A tryptophan sits in a loop near the end of the target chain, flanked by a methionine and a leucine, and its broad indole ring is the most distinctive side chain at this site. The target was a RICIN domain-containing protein from Actinoplanes, or possibly one domain of it, and the binder was a 118-residue nanobody. Every structure here was a model, and computation, with no measurement, decided whether a substitution strengthened binding, weakened it or left it alone.

Target sequence: MQSGKVLDATNCGTANGTTVQQWQSLGNTCQQWRFTSVGANKWTITNVNAGKVLDAVNCGLALGTAVNLWQSLGNTCQQWAVIPAGNGRYELVVENSGMVLDDQDCGTANGTPARLWMWLNNTCQLWSIAS

Starting nanobody: EVQLQASGGGLVQPGGSLRLSCAASGILSSDYNGSWYRQAPGKQREVVATINSKGIIYYQDSVEGRFTISRDMAKNTVYLQMNSLKPEDTAVYFCNALGLSGPMERYWGQGTQVTVSS

The predicted pose of the binder on its target:
Amino acid sequence: MQSGKVLDATNCGTANGTTVQQWQSLGNTCQQWRFTSVGANKWTITNVNAGKVLDAVNCGLALGTAVNLWQSLGNTCQQWAVIPAGNGRYELVVENSGMVLDDQDCGTANGTPARLWMWLNNTCQLWSIAS
Amino acid sequence: EVQLQASGGGLVQPGGSLRLSCAASGILSSDYNGSWYRQAPGKQREVVATINSKGIIYYQDSVEGRFTISRDMAKNTVYLQMNSLKPEDTAVYFCNALGLSGPMERYWGQGTQVTVSS
Repeated sequence: MQSGKVLDATNCGTANGTTVQQWQSLGNTCQQWRFTSVGANKWTITNVNAGKVLDAVNCGLALGTAVNLWQSLGNTCQQWAVIPAGNGRYELVVENSGMVLDDQDCGTANGTPARLWMWLNNTCQLWSIAS
Repeated sequence: EVQLQASGGGLVQPGGSLRLSCAASGILSSDYNGSWYRQAPGKQREVVATINSKGIIYYQDSVEGRFTISRDMAKNTVYLQMNSLKPEDTAVYFCNALGLSGPMERYWGQGTQVTVSS
């Protein structure tokens, strides 16, 4: 991603509804994510600290739908396709809507929200995945 | 196998209109988000318009009000109606589909040339 920052659970929250943002790497479990396959290039993405999954808020279909942490419900709003875009970077596409995880307005500051947006073919919608 | 066939490009005078078509096969009309991109010589490919499976539409600022994206579910075709064309709209236009069921993947059609000149 263009900023060198990582996907972060806001304030290391563990509750349903904890927001997700971009933040400088701190090396903690609130910024670590486990990808678990559910088949056919569909994955749940679990925050290591909270044990909760990346979720499209209220299964929203609108541009700008927020992304949060929620308990696993096994639905399409918590399942993501990982699509290679070259150079070790990936699109993350939520199954329910086909929207991509987007760094809002290509922001570079700590606290820039992650949201769902239409695919724009730019680097603000590309994510490096490291183990 | 998913295939996209783009057509409808051509040479047109400024102020004219063209309608691009992207006919899809191997995927159901309800099962993808459709988009149009364009690439002018020496420039990077850029999004022009998107219509998702729910009918939510996005336009690039420079084309909003002049271009209309739509789809015909029975013909499994995504259209781009381009009105009030300008020389800066000259580019190769590509359609794209993001499949929403089974493996979610992006598919590209072949380009169709649009040239706007007097």

Residues are numbered sequentially along each chain, with no antibody numbering scheme. Each candidate was built from the running best and compared with it.

The first candidate carried p.Tyr58Gln, in the nanobody's CDR2 loop. The starting design could not be placed reliably on the target, so Tyr58 had no known partners. The candidate ranked far higher and became the running best. Gln58 hydrogen-bonded to the backbone of target Leu61 and lay against target Leu63, Met99 and Met118. Glutamine probably suited this spot because its slim, flexible stem could fit among hydrophobic side chains while its amide reached the main chain, something a rigid aromatic ring may have been unable to do.

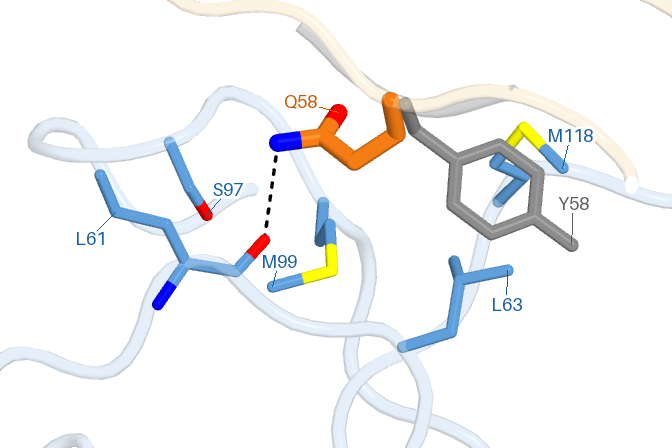
The p.Tyr58Gln site near target Leu61, Leu63, Met99 and Met118, with the old binder laid onto the new pose, the old side chain in gray, the new one in orange and target residues in blue. Only one of the repeated predictions is pictured each time, with dashes for its possible hydrogen bonds; the text follows the consensus of the predictions, so the two can differ.

Next came p.Asn52Glu, also in CDR2. The binder's Asn52 had been hydrogen-bonding to the backbone of target Asn96 and resting against target Ser97. The result was a large predicted loss. The variant had no dependable docked position, so its contacts could not be read. One plausible explanation is that a longer, negatively charged side chain fitted badly against backbone carbonyls, with the acidic target Glu95 nearby.

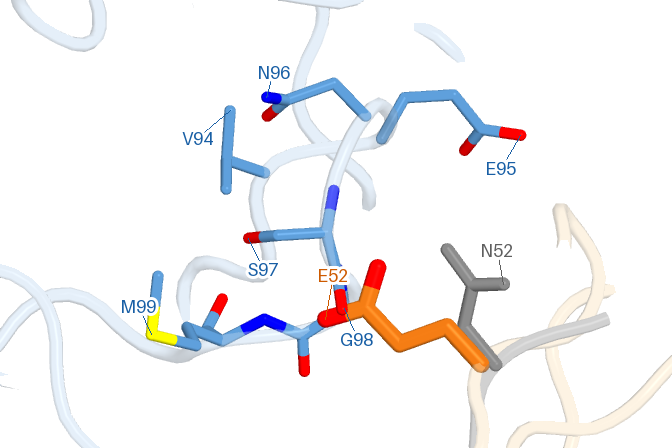
The p.Asn52Glu variant laid onto the earlier design's pose, beside the target stretch from Val94 to Met99.

The third candidate combined p.Ser53Arg + p.Ile56Val. In the binder, Ser53 had made no lasting contact with the target, while Ile56 had leaned on target Leu61 and Ser97. The pair was computed to be favorable, and both substitutions entered the running best. Arg53 formed a salt bridge with target Glu95, although it also came near the positive charge of target Lys42. Val56 kept the same partners as isoleucine. The salt bridge looked the likelier source of the gain, but this candidate alone could not separate the two changes.

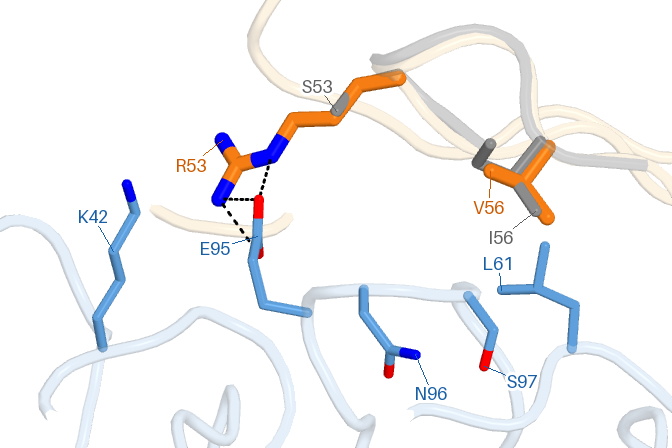
The p.Ser53Arg + p.Ile56Val sites with target Lys42, Leu61, Glu95, Asn96 and Ser97.

With p.Gln58Thr, a short, branched side chain replaced the glutamine that bonded to the target's Leu61 backbone and touched its Leu63, Met99 and Met118. This candidate ranked far lower. Thr58 still met Leu63 and Met118, but the hydrogen bond and the Met99 contact were gone, and a new contact between binder Leu98 and target Val93 did not compensate. Threonine is polar too, so the likely shortfall was reach. Taken with the original tyrosine, it suggested that this position needed length and flexibility together.

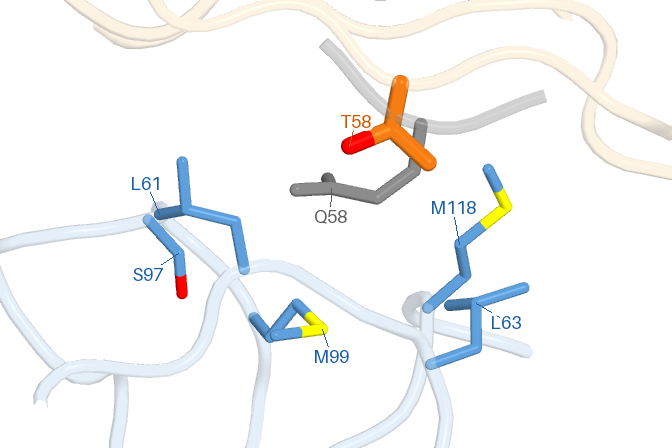
The p.Gln58Thr site with target Leu61, Leu63, Ser97, Met99 and Met118.

The following candidate, p.Asn52Ser, shortened a binder residue that by then hydrogen-bonded to the backbones of target Asn96 and Ser97 and lay against the latter. Predicted binding was essentially unchanged, and the running best kept its asparagine. Ser52 only grazed target Ser97 and Gly98, while binder Lys54 came into contact with target Glu95. Either the asparagine's hydrogen bonds were worth less than they appeared to be, or the lysine made up for their absence.

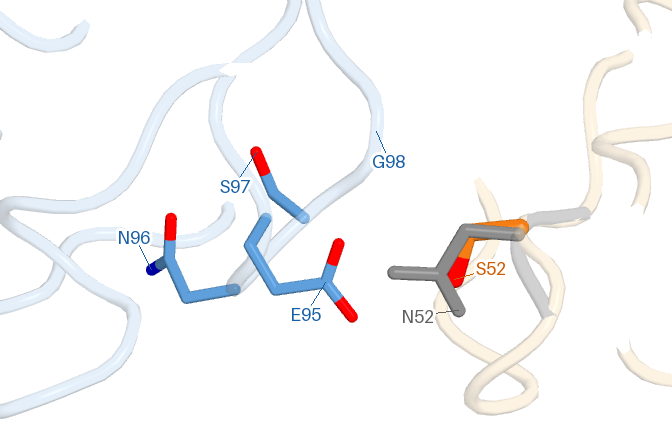
The p.Asn52Ser site beside target Glu95, Asn96, Ser97 and Gly98.

Then p.Val56Ile restored the starting residue where the binder's valine sat against target Leu61 and Ser97. The change was computed to be neutral, and valine stayed. Ile56 touched the same residues, so its extra carbon apparently neither helped nor crowded the interface. This reversal also isolated one half of the earlier pair: with position 56 indifferent, that predicted gain could be attributed to Arg53.

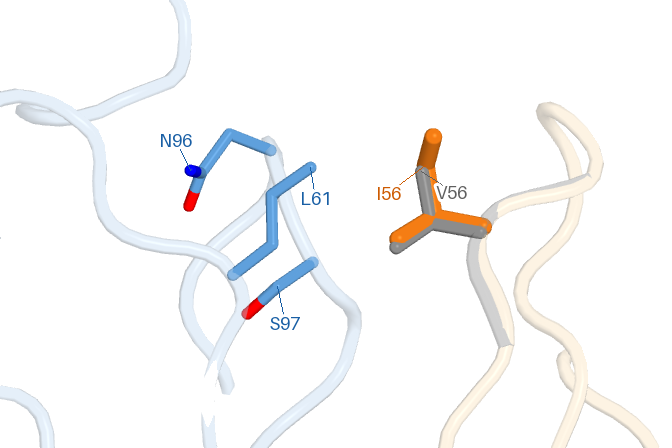
The p.Val56Ile site with target Leu61, Asn96 and Ser97.

In p.Asn52Leu, the binder's amide that bonded to the target backbone at Asn96 and Ser97 gave way to a hydrophobic side chain of similar size. The substitution was computed to be unfavorable. The nanobody shifted on the target, leaving Leu52 in only faint contact with target Leu61 and Ser97. New contacts appeared, from binder Asn33 to the target's Ser97 backbone, binder Lys54 to target Leu61, and binder Leu98 to target Gly98. However, binder Arg53 left target Glu95 and Lys42, and binder Thr50 left target Met118. Since serine had been tolerated without the hydrogen bonds, the trouble was more likely a greasy, branched group against a polar loop.

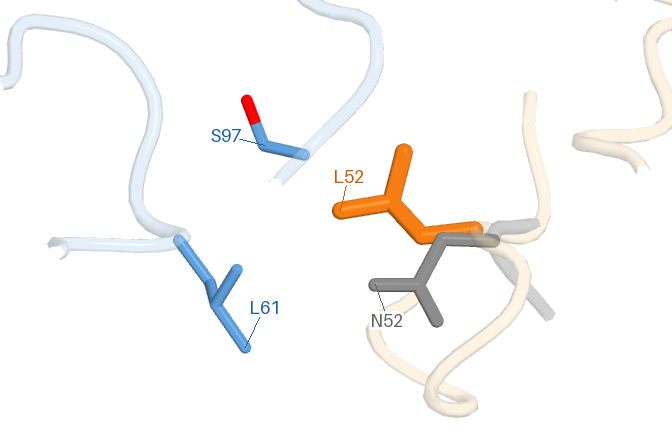
The p.Asn52Leu site near target Leu61 and Ser97, with the old binder laid onto the new pose.

The next candidate, p.Thr50Asn + p.Leu100Asp, altered both CDR2 and CDR3. Binder Thr50 had rested on target Met118, and the backbone of binder Leu100 had hydrogen-bonded to target Asn41. Together they ranked far lower. No trustworthy pose emerged. Asparagine may have been too polar for the methionine, or aspartate may have been out of place near target Ala81 and Ile83. Neither substitution was tried alone, so the blame could not be assigned.

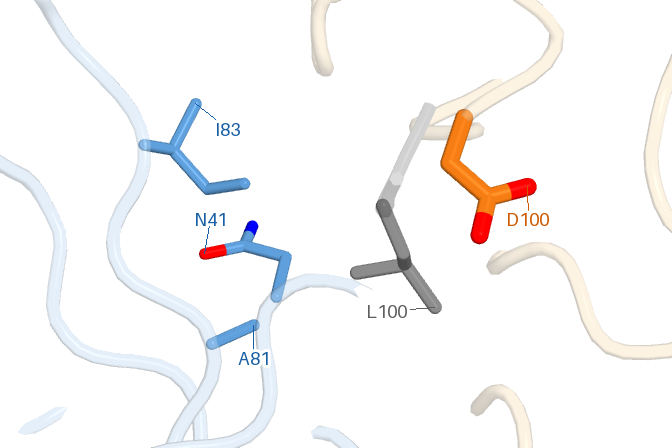
The p.Leu100Asp site near target Asn41, Ala81 and Ile83, with the variant laid onto the earlier design's pose.

Back in CDR2, p.Arg53Thr removed the binder arginine that paired with target Glu95 and sat close to target Lys42. This was a predicted loss. Thr53, like the original serine, found no consistent partner on the target. Any relief from repulsion by Lys42 seemed to count for less than the missing salt bridge.

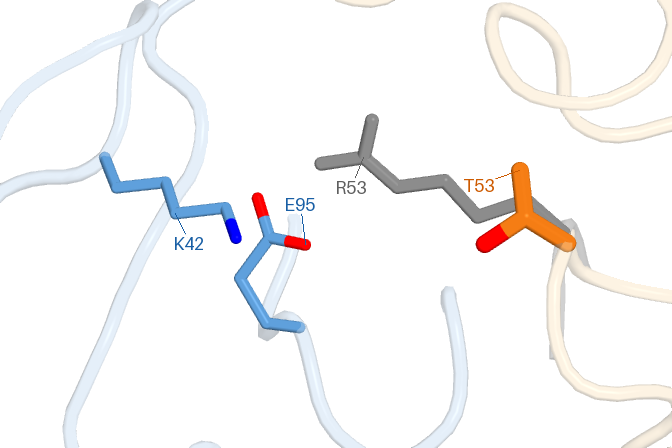
The p.Arg53Thr site with target Lys42 and Glu95.

Another candidate, p.Arg53His, put an imidazole ring in place of the same arginine, again the partner of target Glu95 and neighbor of target Lys42. It ranked lower than the running best. His53 did reach Glu95, forming a hydrogen bond. Histidine is mostly uncharged at neutral pH, however, and a neutral hydrogen bond was apparently no replacement for a full charge pair.

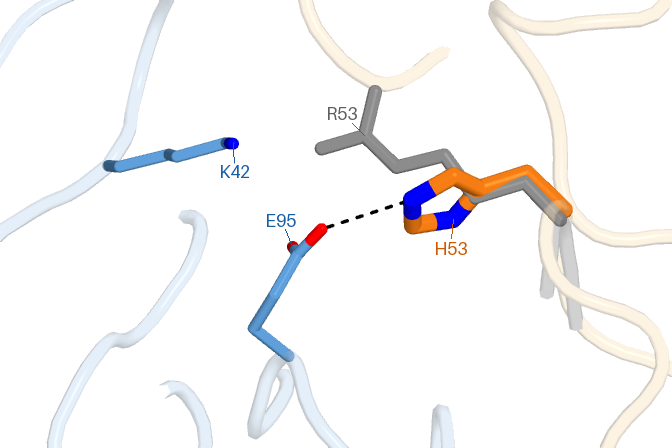
Target Lys42 and Glu95 beside the p.Arg53His site.

In CDR3, p.Met104Gly stripped away a binder side chain that had been lying against target Asn41. The candidate was computed to be favorable and became the running best. Gly104 only brushed target Asn41, Ile83 and Pro84, but the contacts around it changed. The backbones of binder Gly102 and Pro103 now hydrogen-bonded to Asn41, taking over from binder Leu100, and binder Leu98 met target Val93. Removing bulk and adding flexibility probably let the loop settle more comfortably, so a residue could help by making room for its neighbors.

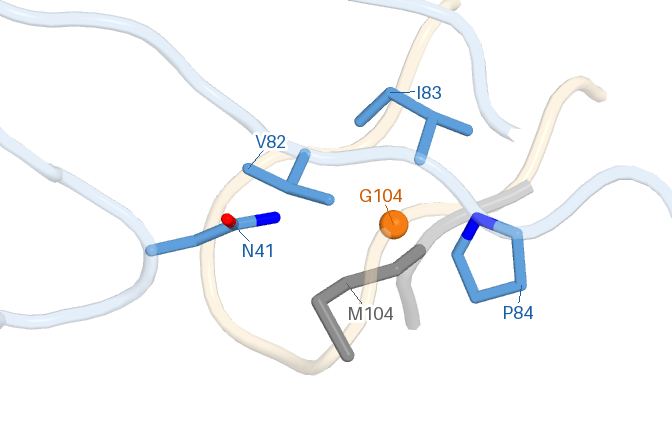
The p.Met104Gly site with target Asn41, Val82, Ile83 and Pro84.

The substitution p.Arg53Glu reversed the charge of the binder residue that bridged to target Glu95 near target Lys42. It brought a large predicted loss. Glu53 sat close to Glu95, acid beside acid, and formed no salt bridge with Lys42. The series at this position now pointed to Glu95 as the charge that mattered: positive ranked highest, neutral lower and negative far lower.

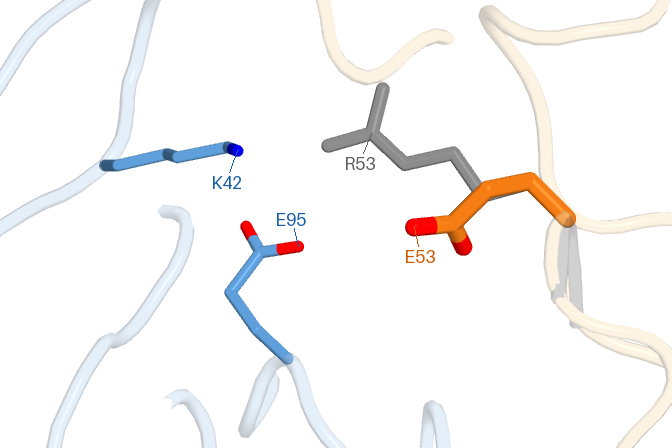
The p.Arg53Glu site shown with target Lys42 and Glu95.

Another pair followed, p.Asn52Leu + p.Asn96Trp. Binder Asn52 had been bonding to the backbone of target Asn96 and touching target Ser97. The nanobody's own Asn96, in CDR3, had made only glancing contact with target Trp119. The combination was computed to be strongly unfavorable, and the model could not settle on a convincing complex. Leucine at 52 had already cost something in an earlier background. The bulky tryptophan may have added crowding, but it was never tested separately.

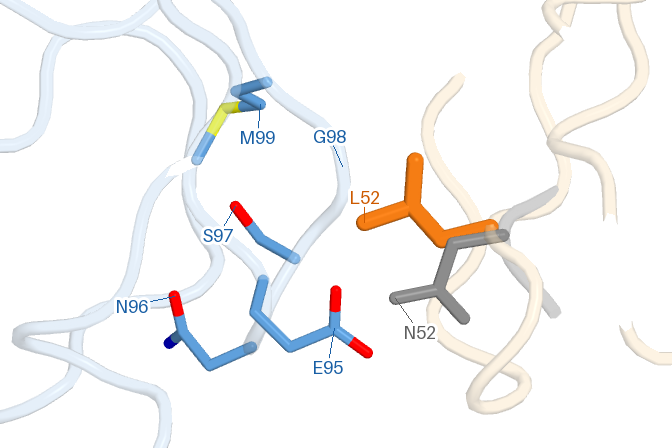
The p.Asn52Leu site beside target Glu95 through Met99, with the variant laid onto the earlier design's pose.

The substitution p.Asn52Ser then returned, this time alongside Gly104, again replacing the asparagine that bonded to the target's Asn96 backbone and touched its Ser97. The candidate ranked about level and was not carried forward. Ser52 once more skimmed target Ser97 and Gly98, while binder Lys54 formed a salt bridge with target Glu95, possibly offsetting the lost bond. In both backgrounds, a small, neutral, polar residue was acceptable here.

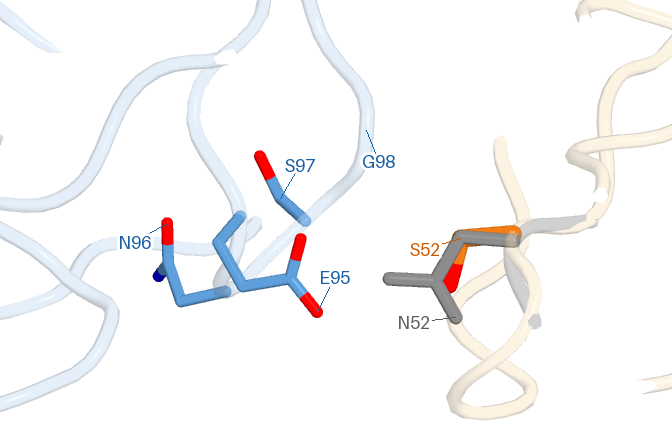
Target Glu95, Asn96, Ser97 and Gly98 around the p.Asn52Ser site.

With p.Gly102Pro, a rigid residue replaced the CDR3 glycine whose backbone bonded to target Asn41. There was neither a predicted gain nor a predicted loss, and glycine remained. Pro102 lay against target Ala40 and Asn41. Binder Pro103 gave up its hydrogen bond to Asn41 and touched target Pro84, while binder Leu100 regained its backbone bond to Asn41. The loop seemed to have exchanged one set of contacts for another of similar worth.

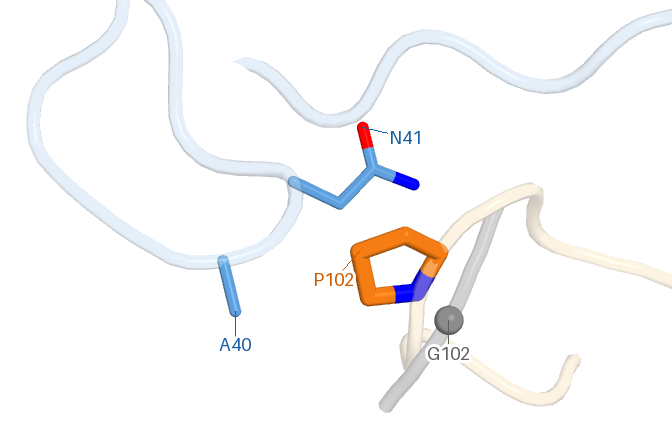
The p.Gly102Pro site with target Ala40 and Asn41.

The substitution p.Lys54Leu took the charge off a CDR2 residue that had only lightly touched target Glu95. It was computed to make no real difference, so lysine was retained. Leu54 rested against target Asn96, and binder Asn52 gained a hydrogen bond to the backbone of target Glu95. With Arg53 already pairing with that glutamate, the lysine's charge was probably dispensable.

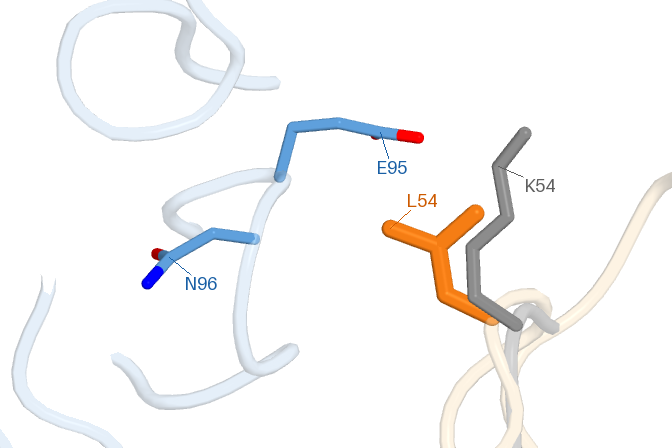
The p.Lys54Leu site with target Glu95 and Asn96.

The best design overall was the eleventh candidate, which carried p.Ser53Arg + p.Ile56Val + p.Tyr58Gln + p.Met104Gly. It ranked far higher than the starting nanobody, although its modelled interface was only moderately confident.

Final nanobody: EVQLQASGGGLVQPGGSLRLSCAASGILSSDYNGSWYRQAPGKQREVVATINRKGVIQYQDSVEGRFTISRDMAKNTVYLQMNSLKPEDTAVYFCNALGLSGPGERYWGQGTQVTVSS

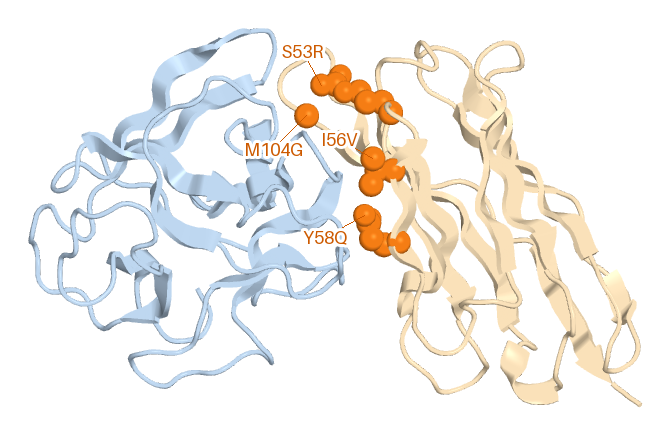
The whole final complex, with the target in pale blue, the binder in pale orange and side chains that differ from the start as orange spheres.

For this target, the predictions favored a binder with glutamine at 58, long and flexible enough to lie among target Leu63, Met99 and Met118, though its early hydrogen bond to Leu61 was not evident in the final model. They favored arginine at 53 facing target Glu95, a small, neutral, polar residue at 52 beside the target's Asn96 and Ser97, and either valine or isoleucine at 56 against target Leu61. In CDR3 they preferred glycine to methionine at 104, with the nearby backbone bonding to target Asn41 and binder Leu98 covering target Ile83 and Val93. Positions 54 and 102 tolerated the changes tried.

The rest of the modelled interface centered on the target's tryptophan, Trp119, which was met by binder Tyr37, Arg106 and Trp108. Binder Val47 and Thr50 covered target Met118, and Arg106 also paired with target Glu91, though none of these binder residues was varied alone. The predictions argued against tyrosine or threonine at 58, leucine at 52, an uncharged residue at 53 and, most strongly in that part of CDR2, an acidic side chain at 52 or 53.